The binder covered a surface of the target built from two neighboring features: a helix bearing both hydrophobic and charged side chains, and the strand and tail at the amino terminus. The target was a macro domain-containing protein from Enterobacterales, and the binder was a nanobody, which reached it with its framework and all three binding loops (CDR1, CDR2 and CDR3).

Target sequence: MSSLISYHIGDASIPIHNSTIIIHIVNNCGKWGEGFVISLSKRFPITKDSYLSWFKSGFNMGDVQFLSVDDENRIFVANMLAQNGIKKSVKDSKKYICYDSLENCLSEVSDFALKERLVVQLPMIGSGLGGGDWDTILFIIIKKLSYNKIRCHIFKLS

Starting nanobody: QVQLQESGGGLVQPGGSLRLSCAASGRTLSEAIVSWFRQAPGKEREFVAVASFSKGKIFYADSVQGRFTVSRDDAKNTVYLQMNSLKPEDTAVYYCAIIDPGIVDLGGEYWGQGTQVTVSA

Folding the sequences together gives this model.
């Protein structure tokens, strides 16, 4: 039975299918130093390099940078600008994710994945360092991706 | 050990109504994201509705907006799909689902067995 959303234990930076887009949230501060992005850029260094260039050239909340990281296997990455700020310390409990920006990002991801005939793969976005509520984020994922029959593989570490 | 069971399907004439139930054990539905999907013979599974009762948000597919309503009964740990003004295009097996990372096996998700709705033209 084919599912539109499935959970996996593992590293979301490792594509489990060809014709896949890996999506994740980036901040508007030009920082790439903690969390999922470490695994992602170790595997696909262009993701970090392209993000930093994009930051320097200017971007807006809700924008998405699409990258081809493996032409042969049709693997893409989306840097989704949906985090306004960064966590200041381990005691910081502020919410940095912007849900409206995430909705805009996922609309663009939906259009891209439909055009390129891709499945989506992602970590537990926005709920860790971004301080977001996973039930709210999952609702947005279902609304923007599952509604359009786009399969999503969500990865958690444990 | 989350279990979902759909019921309330059947045969109905166009323009008729049915109410589907999704009863759960092992998970409190009012604290979960509950989704309804349907699958017609020979077609891909299709989104119907998603509800976050704790956040007060419900979203419907355009094809059912205004005709279908999601509701709940917390005492029975049950979610309902009220289907009005039914059309032959609504003929499908209807599934409720919870996608919850807290109790998920490898590649796992929680779906009911489905309930058949047939709208005869």
């Amino acid at each position: 039975m084919s599912s539109l959303i499935s959970y996996h234990i593992g590293d979301a930076s490792i594509p489990i299918h060809n014709s896949t887009i890996i999506i994740h949230i980036v901040n508007n501060c030009g920082k790439w130093g903690e969390g999922f992005v470490i695994s992602l850029s170790k595997r696909f260094p262009i993701t970090k390099d392209s993000y930093l260039s994009w930051f320097k050239s200017g971007f807006n909340m809700g924008d998405v940078q699409f990258l081809s990281v493996d032409d042969e296997n049709r693997i893409f990455v989306a840097n989704m600008l949906a985090q306004n700020g960064i966590k200041k310390s381990v005691k910081d409990s502020k919410k940095y994710i912007c849900y409206d920006s995430l909705e805009n990002c996922l609309s663009e991801v939906s259009d891209f994945a439909l055009k390129e005939r891709l499945v989506v793969q992602l970590p537990m976005i926005g709920s860790g360092l971004g301080g977001g509520d996973w039930d709210t984020i999952l609702f947005i994922i279902i609304k923007k991706l599952s509604y359009n029959k786009i399969r999503c593989h969500i990865f958690k570490l444990s | 050990q989350v279990q979902l069971q759909e019921s309330g399907g059947g045969l109905v004439q166009p323009g008729g109504s049915l109410r589907l139930s999704c009863a759960a054990s092992g998970r409190t539905l009012s604290e979960a994201i509950v989704s309804w999907f349907r699958q017609a013979p020979g077609k891909e599974r299709e989104f119907v509705a998603v509800a976050s009762f704790s956040k007060g948000k419900i979203f419907y597919a355009d094809s059912v907006q205004g005709r279908f309503t999601v509701s709940r009964d917390d005492a029975k740990n049950t979610v309902y799909l009220q289907m009005n003004s039914l059309k032959p295009e609504d003929t499908a097996v209807y599934y409720c689902a919870i996608i919850d990372p807290g109790i998920v096996d490898l590649g796992g998700e929680y779906w009911g067995q489905g309930t058949q709705v047939t709208v005869s033209a």

Residues are numbered sequentially along each chain, not by an antibody scheme. At the start, CDR1 and CDR2 lay along the target helix between Asp135 and Tyr147, while CDR3 ran beside the target strand at Ile5 and Tyr7. Each mutant was made from the best design so far, the incumbent, and compared with it. All structures and outcomes here were predicted by computer, and none was tested experimentally.

## Mutant 1: positions 57, 58 and 103

The variant carrying Lys57Leu, Ile58Thr and Ile103Pro was predicted to be an improved binder. In CDR2, Leu57 rested on target Phe139 as the lysine had, and position 58 still only grazed that ring. In CDR3, Pro103 brushed target Lys156, where isoleucine had lacked a steady partner. Leucine may suit an aromatic neighbor better than lysine does, but no single change could be credited. All three were carried forward.

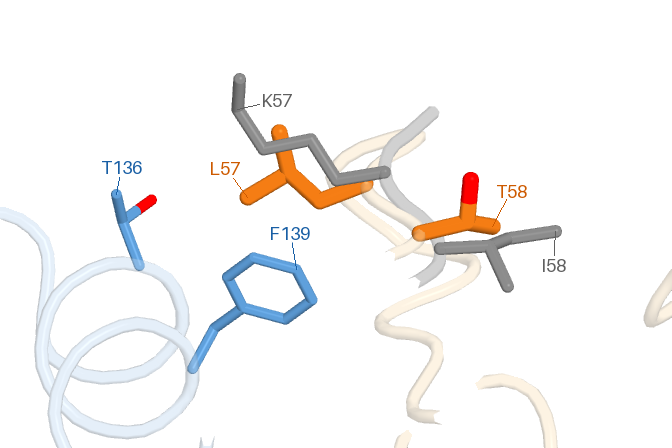
Lys57Leu and Ile58Thr near target Thr136 and Phe139, with old side chains gray, new ones orange and target residues blue. These views use one predicted model apiece and draw its polar contacts as dashes; some don't hold up in repeat predictions, and the text doesn't count them.

## Mutant 2: position 52

With Ser52Asn in place, predicted binding fell sharply. The CDR2 serine had hardly reached target Phe139, whereas asparagine pressed against it, and binder Val50 lost target Ile142. A polar amide probably paid to shed water beside a ring that offered little in return.

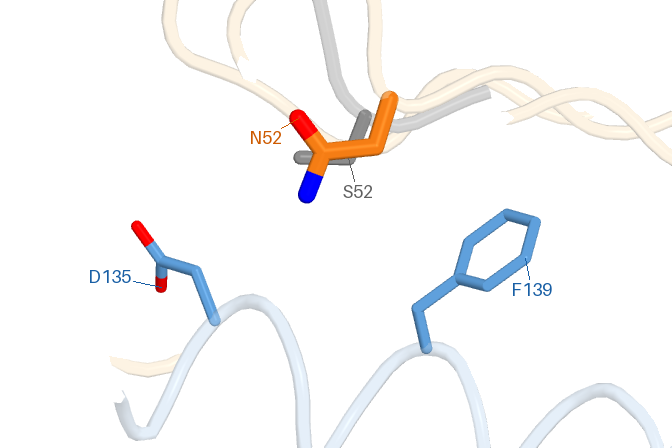
Ser52Asn beside target Asp135 and Phe139.

## Mutant 3: position 105

Asp105His rendered the modelled binder less sticky toward the target. Neither side chain made steady contact from this CDR3 position. Binder Lys55 stopped packing against target Asp133, but nothing local explained the decline.

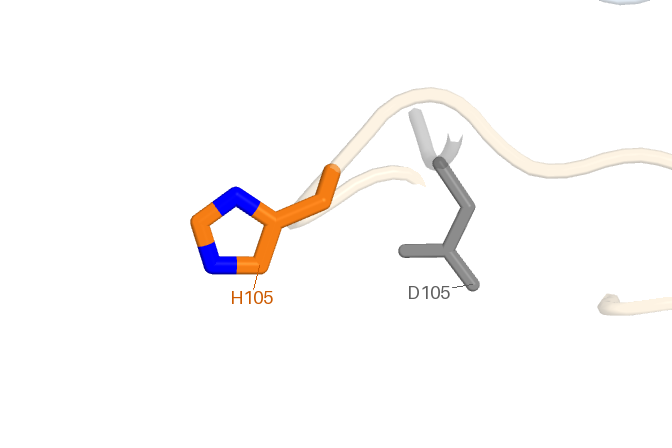
Asp105His, with no target residue near enough to draw.

## Mutant 4: positions 55, 101 and 108

The combination of Lys55Arg, Pro101Val and Gly108Asp behaved as a compromised binder in the predictions. Arg55 kept the salt bridge to target Asp133 and added one to Asp135, which binder Val101 also touched. However, Asp108 lacked glycine's faint contact with target Tyr7, and binder Ile99 left target Leu138. An extra salt bridge did not guarantee a better design.

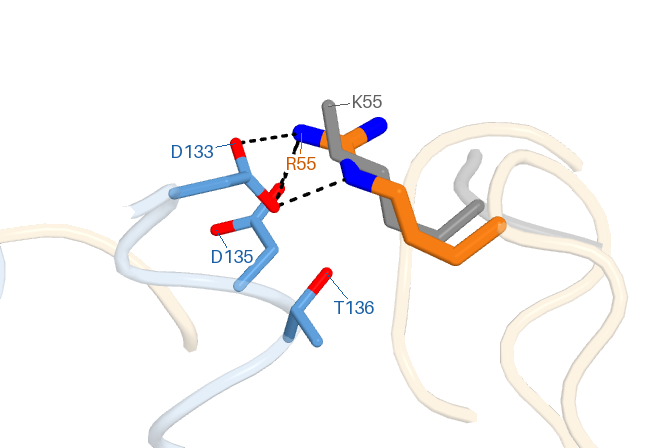
Lys55Arg with target Asp133, Asp135 and Thr136.

## Mutant 5: position 107

With Gly107Ser, computed binding stayed about level. This CDR3 position gave up a light touch on target Tyr7, while binder Pro103 gained a backbone hydrogen bond to target Lys156. The two shifts may have cancelled, and the incumbent stayed.

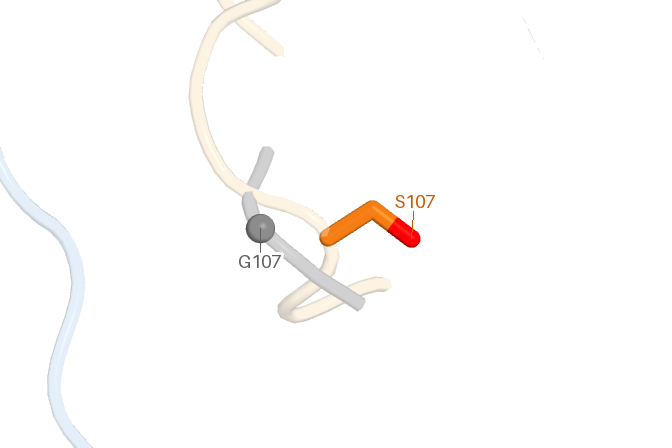
Gly107Ser, with the old binder laid onto the new pose and no target residue in drawing range.

## Mutant 6: position 50

Val50Phe made the binder far less sticky in the model. The CDR2 valine already sat against target Phe139 and Ile142, and phenylalanine reached Lys143 as well. Yet binder Ile33 lost target Phe139, and binder Ile99 lost target Leu138, suggesting that the large ring pushed its neighbors off the helix.

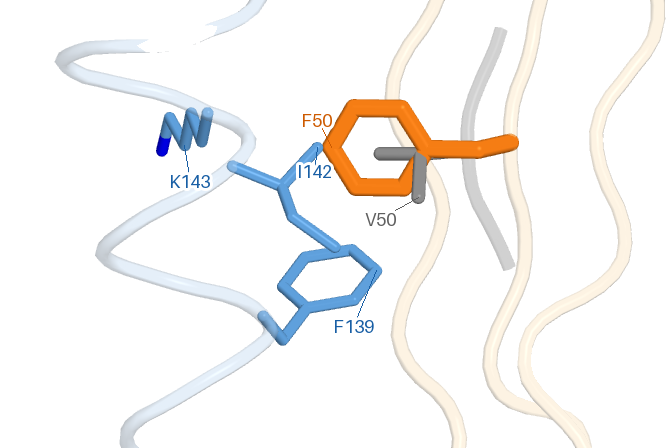
Val50Phe against target Phe139, Ile142 and Lys143.

## Mutant 7: position 52

Variant Ser52Leu emerged as a better predicted binder. Where serine had skimmed target Phe139, leucine packed against both that ring and Asp135, although some contacts elsewhere lapsed. Leucine and asparagine are similar in size, so their opposite outcomes pointed to a preference for a nonpolar side chain. Leu52 was kept.

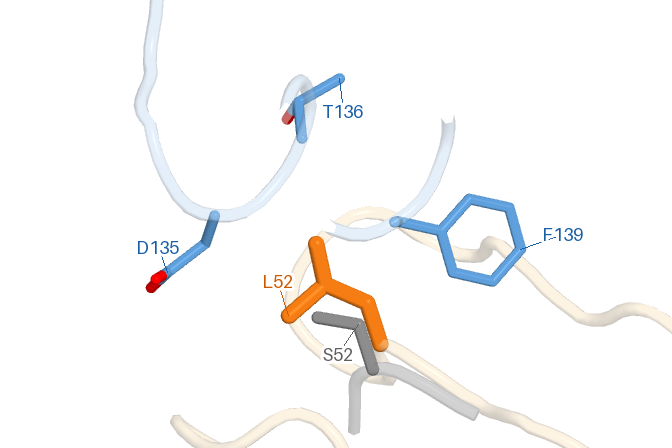
Ser52Leu among target Asp135, Thr136 and Phe139.

## Mutant 8: position 102

With Gly102Asn in place, predicted binding rose. Glycine had only brushed target Lys156, but asparagine hydrogen-bonded to target Asp135, and binder Asp100 gained a backbone hydrogen bond to target Tyr7. Here an amide found a polar partner, which may have helped seat CDR3 between helix and strand. This mutant became the incumbent.

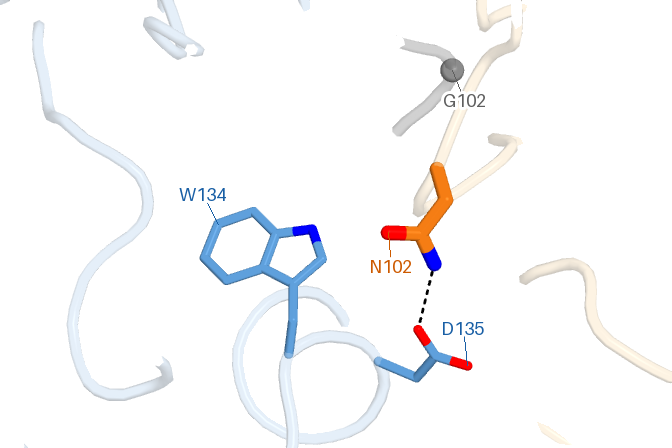
Gly102Asn near target Trp134 and Asp135.

## Mutant 9: position 33

Ile33Tyr weakened the binder's predicted hold. Tyrosine preserved this CDR1 position's packing against target Leu138, Phe139 and Ile142 and added hydrogen bonds to the helix backbone. Meanwhile, binder Leu52 lost target Phe139, and framework contacts with target Ser2 and Leu4 lapsed. Accommodating the ring probably cost more than its bonds repaid.

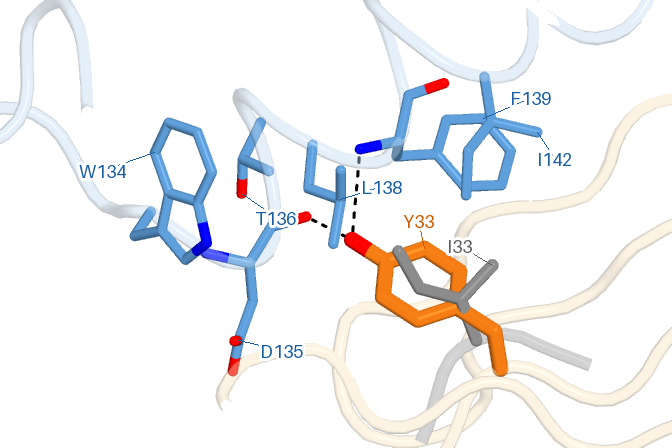
Ile33Tyr with target residues including Asp135, Leu138, Phe139 and Ile142.

## Mutant 10: position 33

Variant Ile33Ala was computed to be roughly equivalent to the incumbent. Alanine retained just a glancing contact with target Ile142, but binder Val50 and Ile99 now met target Ile142 and Leu138, respectively. The neighbors apparently made up for the missing bulk. The change was not kept.

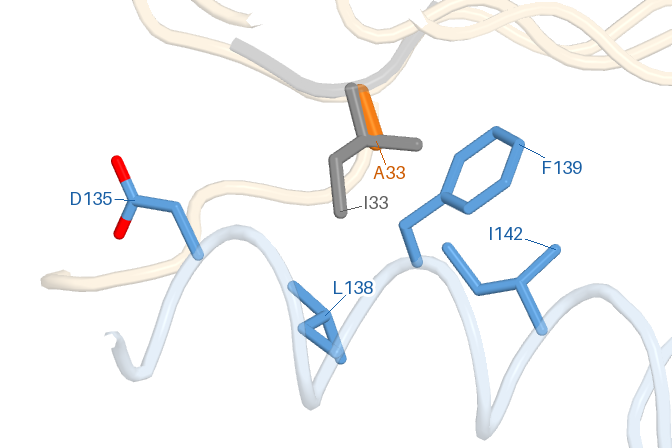
Ile33Ala facing target Asp135, Leu138, Phe139 and Ile142.

## Mutant 11: position 59

With Phe59Thr, modelled binding held about steady. The CDR2 phenylalanine had spanned target Lys143 and Tyr147, while threonine reached only Lys143. The aromatic contact seemed dispensable in this setting, but with no gain, Phe59 remained.

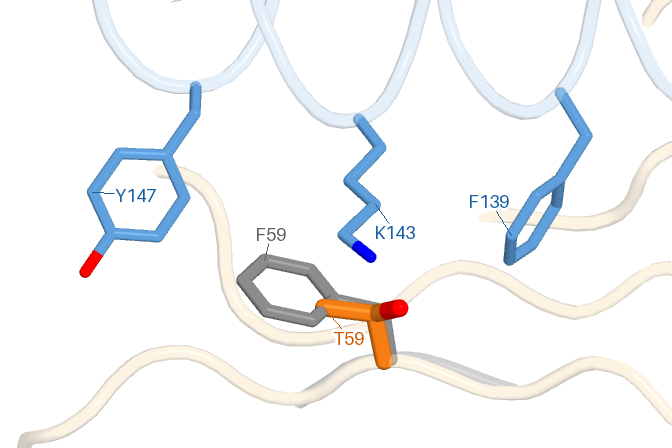
Phe59Thr beside target Phe139, Lys143 and Tyr147.

## Mutant 12: position 33

Ile33Val rendered the binder stickier in the predictions. Valine released target Phe139 but held Leu138 and Ile142, and binder Val50 and Ile99 gained the same contacts as with alanine. Valine plausibly left its neighbors room while still packing usefully itself. It was carried forward, even though binder Asn102 lost its hydrogen bond to target Asp135.

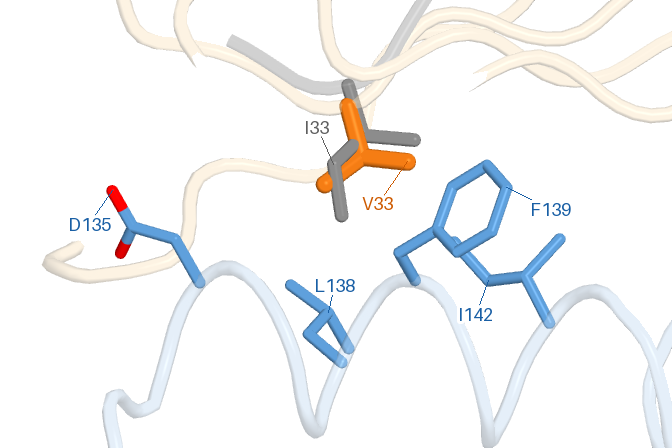
Ile33Val facing target Asp135, Leu138, Phe139 and Ile142.

## Mutant 13: positions 51, 52 and 108

The variant combining Ala51Gln, Leu52Pro and Gly108Ile was predicted to be severely compromised. It could not be placed reliably on the target, so its contacts were unknown. Proline removed the leucine that had covered target Asp135 and Phe139 and might have distorted CDR2, but either other change could have contributed.

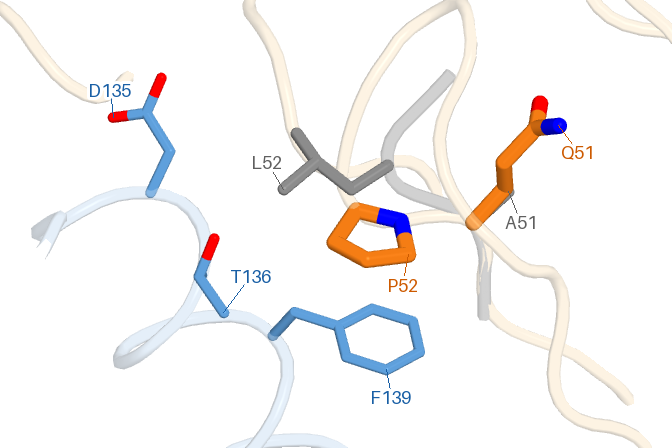
Leu52Pro and Ala51Gln, laid onto the earlier design's pose, near target Asp135, Thr136 and Phe139.

## Mutant 14: position 59

With Phe59Trp in place, computed binding dropped steeply. Tryptophan still touched target Lys143 and Tyr147, but binder Glu44, Val50 and Glu109 lost their packing against target Lys149, Ile142 and Ile5, respectively. Such scattered losses suggested that the larger ring had shifted the whole binder.

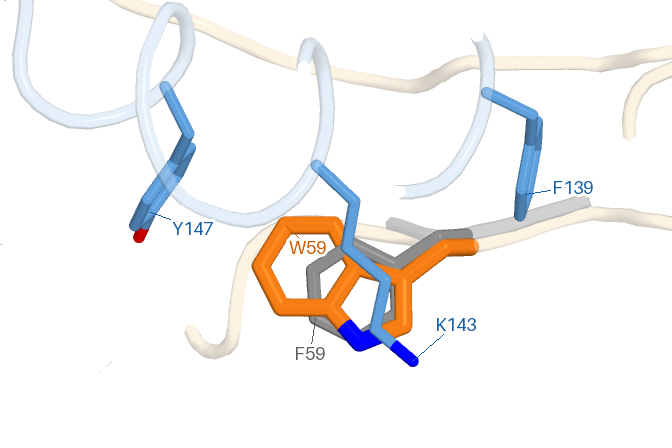
Phe59Trp beside target Phe139, Lys143 and Tyr147.

## Mutant 15: positions 51, 59 and 106

Together, Ala51Thr, Phe59Gly and Leu106Ile left the modelled binder much less sticky. Position 51 stayed marginal, but Gly59 abandoned target Lys143 and Tyr147. In CDR3, Leu106 had stretched across target Tyr7, His8 and Ile9, whereas isoleucine met only Ile9. Packing thinned on both helix and strand, and the effects could not be separated.

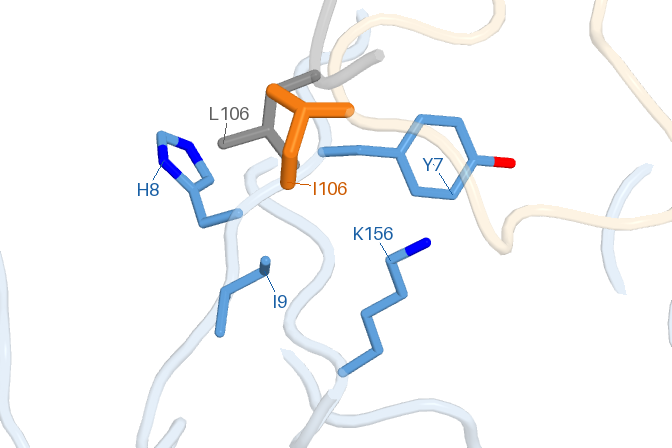
Leu106Ile with target Tyr7, His8, Ile9 and Lys156.

## Mutant 16: position 59

Variant Phe59Leu came out as a far poorer predicted binder. Leucine kept target Lys143 and lost Tyr147, but threonine had done the same without penalty in an earlier incumbent, so that loss alone was no explanation. Binder Phe37 and Glu109 also lost contacts with target Leu4, perhaps reflecting a wider shift.

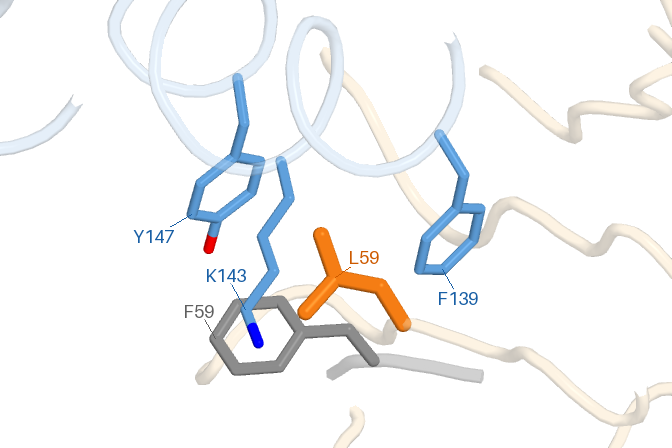
Phe59Leu beside target Phe139, Lys143 and Tyr147.

## Mutant 17: positions 99 and 109

With Ile99Thr and Glu109Gln in CDR3, predicted binding rose. Thr99 touched target Ile5, Leu138 and Ile142, as isoleucine had. Gln109 lost a hydrogen bond to target Ser3 but kept those to the backbone of Leu4 and Ile5, which need no charge. Binder Lys55 gained a salt bridge to target Asp135 and a hydrogen bond to Thr136. Less bulk at 99 or an easier-to-bury neutral group at 109 may have helped, though neither was tried alone. Both were kept.

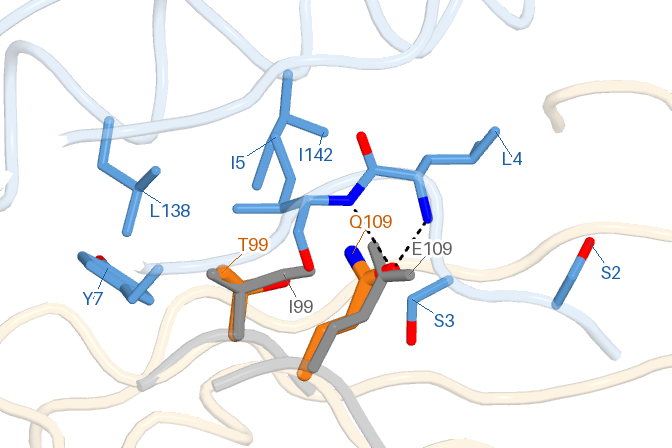
Glu109Gln and Ile99Thr with target residues including Ser3, Leu4, Ile5, Leu138 and Ile142.

## What the predictions favored

The best design overall carried Ile33Val, Ser52Leu, Lys57Leu, Ile58Thr, Ile99Thr, Gly102Asn, Ile103Pro and Glu109Gln. It was predicted to bind far better than the start, with a confidently modelled interface.

Final nanobody: QVQLQESGGGLVQPGGSLRLSCAASGRTLSEAVVSWFRQAPGKEREFVAVALFSKGLTFYADSVQGRFTVSRDDAKNTVYLQMNSLKPEDTAVYYCAITDPNPVDLGGQYWGQGTQVTVSA

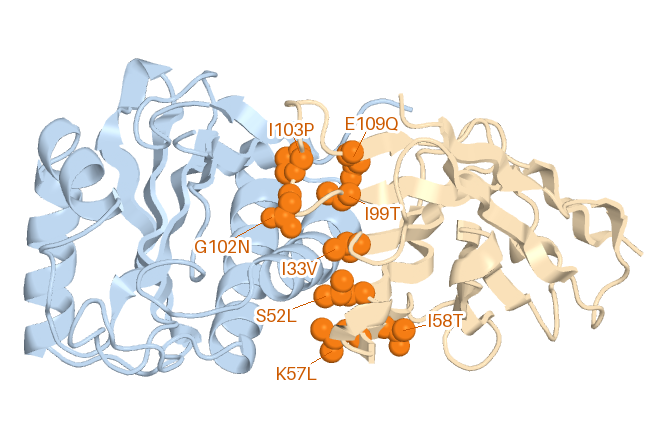
The whole final complex, with the target pale blue, the binder pale orange and side chains that differ from the start as orange spheres.

Over the target helix at Leu138, Phe139 and Ile142, the predictions favored nonpolar side chains of moderate size: valine at binder positions 33 and 50, and leucine at 52, with Leu57 alongside. At the helix's acidic end, binder Lys55 paired with target Asp133 and Asp135, and asparagine was preferred to glycine at binder position 102, though its hydrogen bond did not persist. At the other end, binder Phe59 covered target Lys143 and Tyr147, and threonine was the only replacement tried that was tolerated.

Along the target strand, the favored binder had compact Thr99 bridging to the helix, Leu106 lying across the strand, and Asp100 and neutral Gln109 making hydrogen bonds that involved the backbone. Its framework residues Phe37, Glu44, Arg45 and Phe47 also carried the interface, but were never varied.

The predictions argued against aromatic rings at binder positions 33 and 50, asparagine at 52, tryptophan or leucine at 59, and histidine at 105. On this surface, they generally favored a side chain that fitted alongside its neighbors over a bulkier one that gained contacts at their expense.